# Editing a helical minibinder against a DsbA-like protein

The target is a DsbA-like thioredoxin domain-containing protein from Kitasatospora, possibly one domain of the full protein. The site is a mostly helical surface where leucines and alanines lie among acidic and basic side chains.

Target sequence: MSDSPLPRVEFWCDLLCPDCRTSLDDLHALRARFGEALTIELRHFPLEKHKYAYPAAEAAAEAFEQGRGWEFAEALLARLEDVERGGAQALVEIAGSVGLDADEVDTALIDGRHMLLVDSDVAEGRAIGVKGTPTYVVAGKRLDGGQSQDGLFDRIVELLGG

Starting binder, 72 residues: NSYLEFIRALFEVLRRLQKEARAEYKAALARAKSLEEKFEAREEYRKKVGRLREEAFRLEEEGELFRAFASV

All structures and outcomes here were computed, and none rests on a binding measurement.

At the start, the binder's first helix ran along the target from A127 to D111, while its second helix reached D111, M115, L116, D119 and R126. Each round edited the best design so far, called the parent sequence.

## Round 1

The binder edits F11E and Y25H caused a large decrease in predicted affinity. F11 had rested against target D119, S120 and A123, and Y25 had hydrogen-bonded to target D111. The variant could not be placed reliably. Glutamate near D119 may have been repelled, and the shorter histidine may have fallen short of D111.

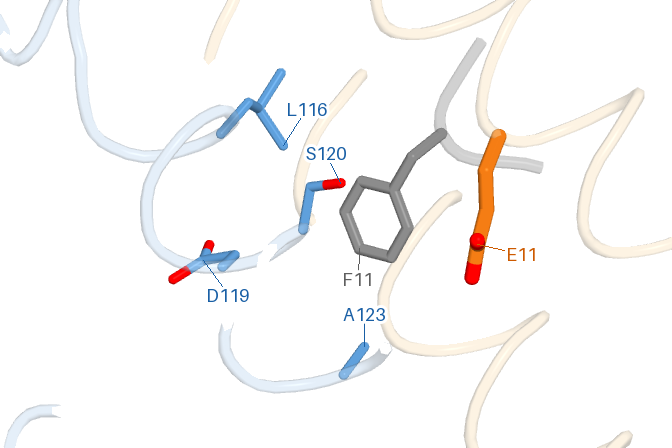
F11E laid onto the parent's pose near target L116, D119, S120 and A123, with the old side chain gray, the new one orange and target residues blue. Each close-up shows one of several predicted models, with close polar atoms joined by dashes; the description keeps to bonds found in a majority of the models.

## Round 2

With Q18F and R53W, predicted affinity decreased sharply and the binding mode became uncertain. Binder Q18 had hydrogen-bonded to the backbone of target R113, while R53 had lain against target M115 and L116 and formed a salt bridge with D119. Phenylalanine cannot make that hydrogen bond, nor tryptophan that salt bridge, so either loss could have mattered.

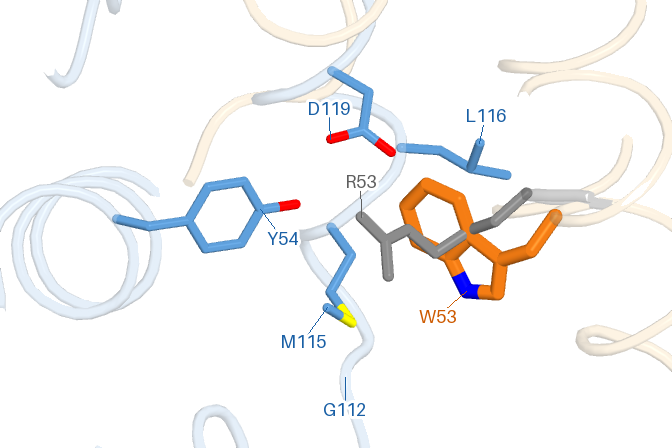
R53W laid onto the parent's pose near target M115, L116 and D119.

## Round 3

L14R and R22F increased predicted affinity. Binder L14 had only grazed target L116, whereas the longer R14 settled against it. R22 had formed a salt bridge with target E65 but sat near the like charge of R113. F22 lay against R113 instead, plausibly replacing repulsion with a favorable contact between ring and cation.

Binder F11 also gained contact with L116, although Y25 lost its hydrogen bond to D111. Both edits entered the parent sequence, their separate contributions unknown.

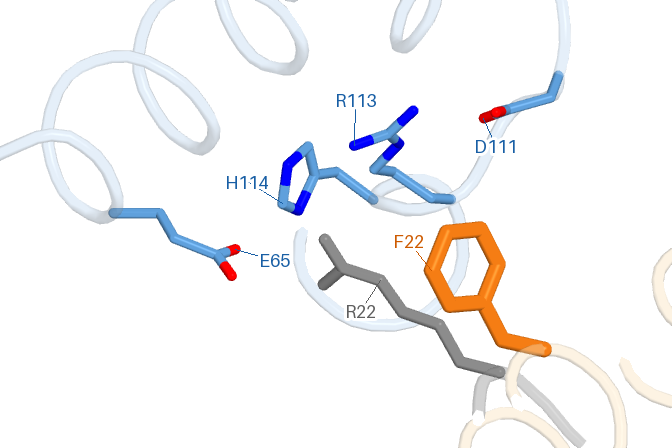
R22F with target E65, D111, R113 and H114.

## Round 4

Y3F and R15L brought a steep decrease in predicted affinity, leaving no dependable pose. Binder Y3 had touched target A127, and R15 had lain across L116 and L117. Both replacements could in principle keep such nonpolar contacts, so the contacts did not explain the result.

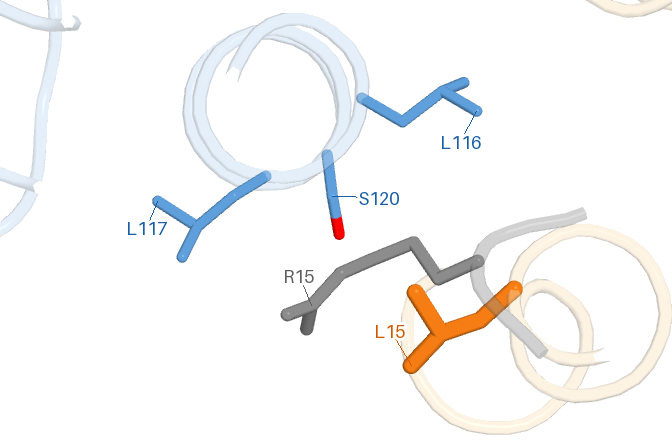
R15L laid onto the parent's pose near target L116, L117 and S120.

## Round 5

After R8H and R53K, predicted affinity decreased greatly and the binder's position was unresolved. Binder R8 had formed a salt bridge with target E124. In this parent, R53 hydrogen-bonded to target Y54 as well as pairing with D119. Histidine is shorter and mostly neutral, and lysine lacks arginine's broad hydrogen-bonding group, so both anchors may have weakened.

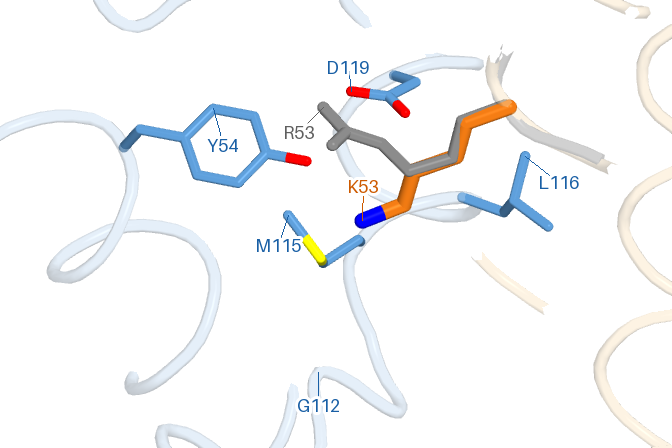
R53K laid onto the parent's pose near target Y54, M115, L116 and D119.

## Round 6

R53K paired with F57W also produced a large decrease in predicted affinity. Binder K53 kept the salt bridge to target D119 but lost arginine's contacts with Y54, M115 and L116. F57 had rested against D119, whereas W57 met R126. The binder shifted, and Q18 lost its backbone hydrogen bond. Keeping the charge at position 53 was apparently insufficient, although the bulkier tryptophan could also have driven the shift.

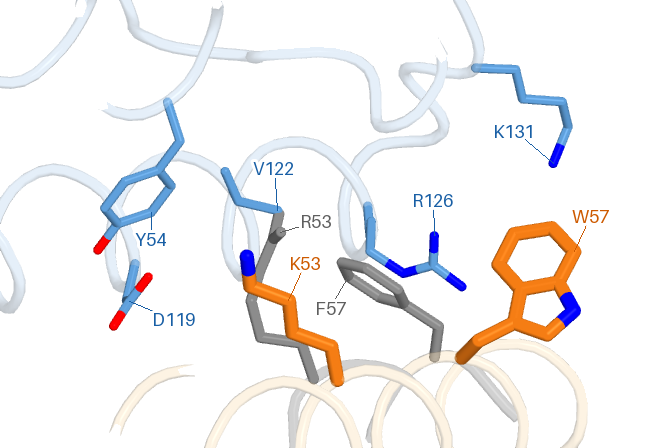
R53K and F57W near target Y54, D119 and R126, with the old binder laid onto the new pose.

## Round 7

Predicted affinity decreased with L4R and F22H. Binder R4 kept leucine's contacts with target E124 and I128 and added salt bridges to E10 and E124, but approached the positive R43. H22 stayed against target R113 and hydrogen-bonded to D111.

Meanwhile, binder F11, Y25 and R42 lost contact with target L116, D111 and I110, respectively. The new polar bonds may not have repaid the repulsion and lost packing.

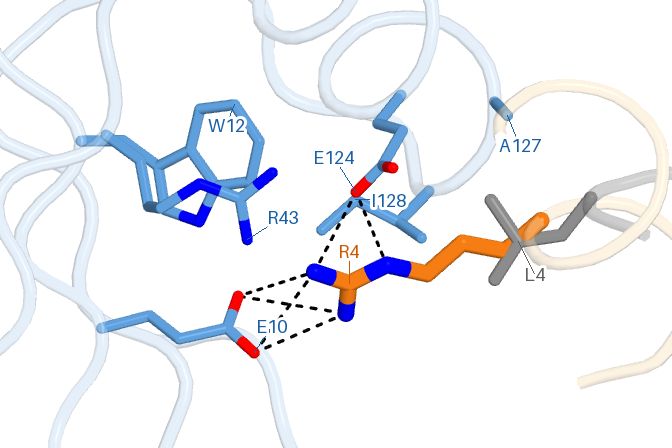
L4R with target E10, R43, E124 and I128.

## Round 8

Y45F and F57A led to a large decrease in predicted affinity, and no trustworthy complex emerged. Binder Y45 had made only glancing contact with target D111 and R113, while F57 had lain against D119. Removing an entire ring at position 57 seemed the likelier cause, though it was not tested alone.

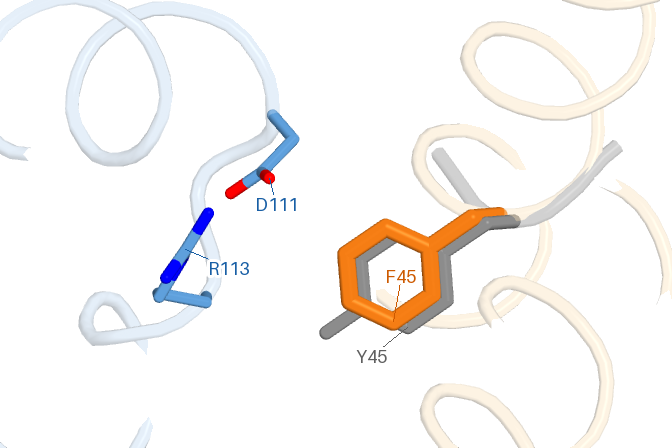
Y45F laid onto the parent's pose near target D111 and R113.

## Round 9

Q18D with F22W decreased predicted affinity sharply and left the pose in doubt. Aspartate is shorter than binder Q18 and lacks the amide that can donate a hydrogen bond to the backbone of target R113. Tryptophan may also have been too large where F22 had met that arginine.

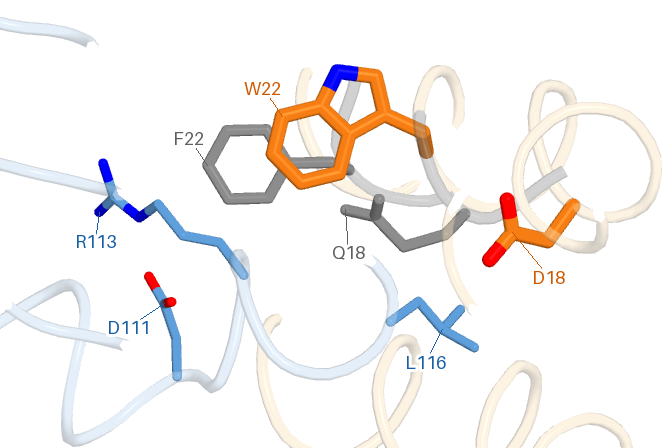
Q18D and F22W laid onto the parent's pose near target D111, R113 and L116.

## Round 10

For I7V and R15L, the decrease in predicted affinity was again large, with no reliable placement. Binder I7 had fitted against target A123 and E124, and valine, one carbon smaller, may have loosened that fit. R15L simultaneously removed a positive charge beside target L116 and L117.

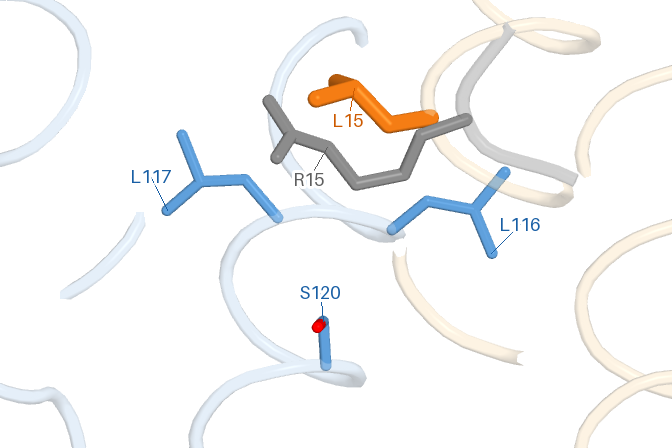
R15L superimposed on the parent's pose beside target L116, L117 and S120.

## Round 11

Q18S and R67M decreased predicted affinity greatly, and the interface could not be modelled with confidence. Binder R67, in a loop, had only brushed target A127. Q18 had touched L116 and bonded to the R113 backbone, both probably beyond serine's reach. Every variant replacing Q18 had fared poorly, though always with a second edit.

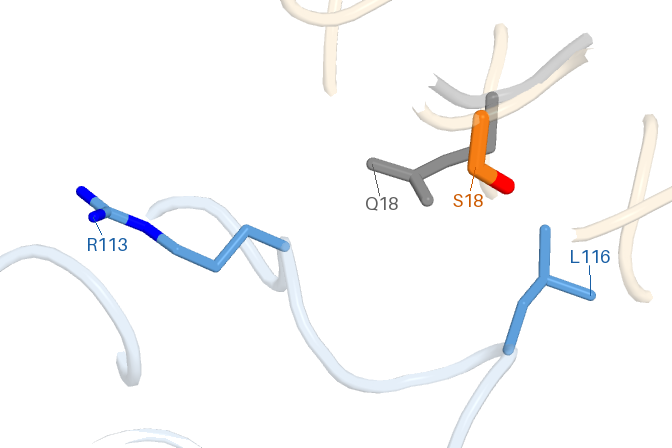
Q18S laid onto the parent's pose near target R113 and L116.

## Round 12

With R42M and Y45F, predicted affinity increased. Binder R42 had touched target I110, while M42 reached both I110 and D111. F45 made fuller contact with D111 and R113 than tyrosine had, and binder Y25 regained its hydrogen bond to D111.

The less polar side chains may have seated this end of the binder more closely. Both edits joined the parent sequence. Y45F's presence here also pointed toward F57A as the problem in round 8.

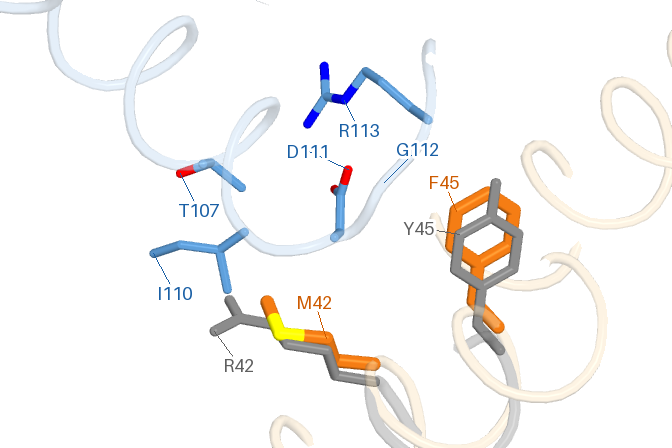
R42M and Y45F with target I110, D111, G112 and R113.

## Round 13

R15L and A23R left predicted affinity essentially unchanged. Binder L15 kept arginine's contacts with target L116 and L117, and position 23 had no lasting target contact before or after. Binder K26 gained a salt bridge to target E104 but approached the positive R113, while R14 and L52 lost contact with L116. Leucine could therefore be accommodated at position 15, but the parent was retained.

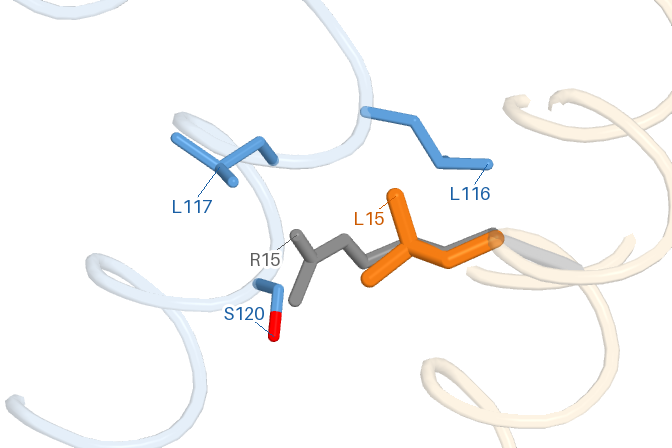
R15L with target L116, L117 and S120.

## Round 14

R15L combined with R16E gave a large decrease in predicted affinity and no settled pose. Binder R16 had lacked persistent target contacts, so local interactions offered little explanation. Overall charge might have mattered: these edits made the binder more negative toward an acidic target, whereas A23R had replaced the charge lost with R15.

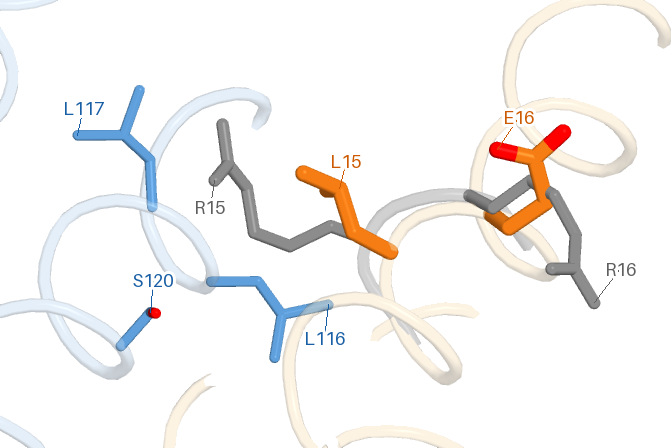
R15L and R16E laid onto the parent's pose near target L116, L117 and S120.

## Round 15

Predicted affinity decreased steeply with F11H and R53W, and the binder's placement was uncertain. Binder F11 had covered target L116, D119, S120 and A123, which the smaller, more polar histidine probably suited less well. Tryptophan again removed the charge that had paired R53 with D119.

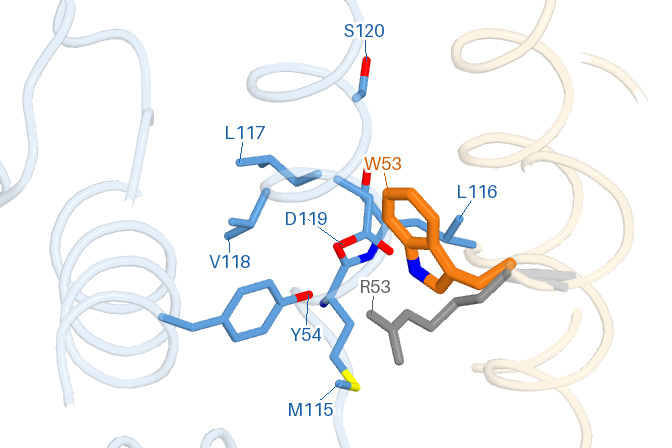
R53W laid onto the parent's pose near target Y54, M115, L116 and D119.

## Round 16

Y3F and R15L, repeated on the newer parent, again caused a large decrease in predicted affinity without a dependable pose. The parent's Y3 contact with target A127 and R15 contacts with L116 and L117 still did not explain it. Lost positive charge fitted the other R15L results, but a role for the tyrosine hydroxyl could not be excluded.

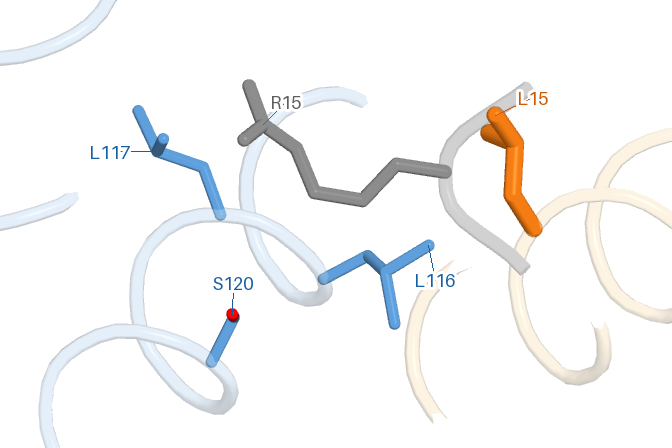
R15L overlaid on the parent's pose next to target L116, L117 and S120.

## The resulting design

The best design came from round 12 and carried L14R, R22F, R42M and Y45F. Its predicted affinity was far higher than the starting binder's, and its interface was modelled with confidence.

Final sequence: NSYLEFIRALFEVRRRLQKEAFAEYKAALARAKSLEEKFEAMEEFRKKVGRLREEAFRLEEEGELFRAFASV

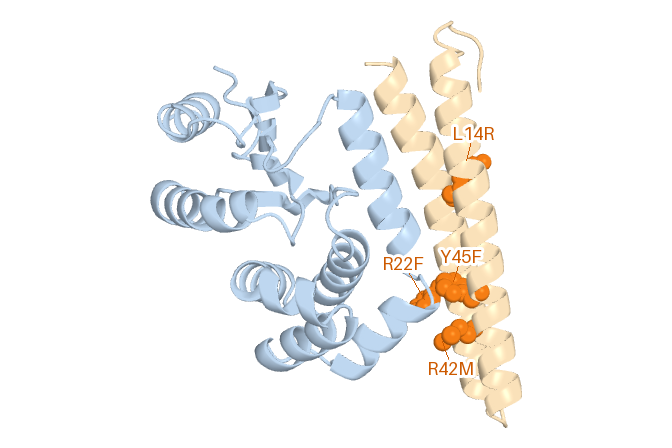
The final complex, with the target pale blue, the binder pale orange and the side chains that differ from the start as orange spheres.

## What this target wants from a binder

The predictions favored covering target L116 and the neighboring helix with nonpolar surface, supplied by binder I7, F11, L52 and F57 and the long side chains of R14 and R15. They favored arginines at binder positions 8 and 53 for target E124 and D119, E60 opposite target R126, and glutamine at position 18 to reach the R113 backbone. Around target I110, D111 and R113, they favored binder F22, M42 and F45, with Y25 supplying a hydrogen bond.

They disfavored variants that replaced Q18, R53 or F57, made position 11 polar, placed arginine near target R43, or removed R15's charge without compensation. Because edits always came in pairs, these preferences for individual positions remain inferences.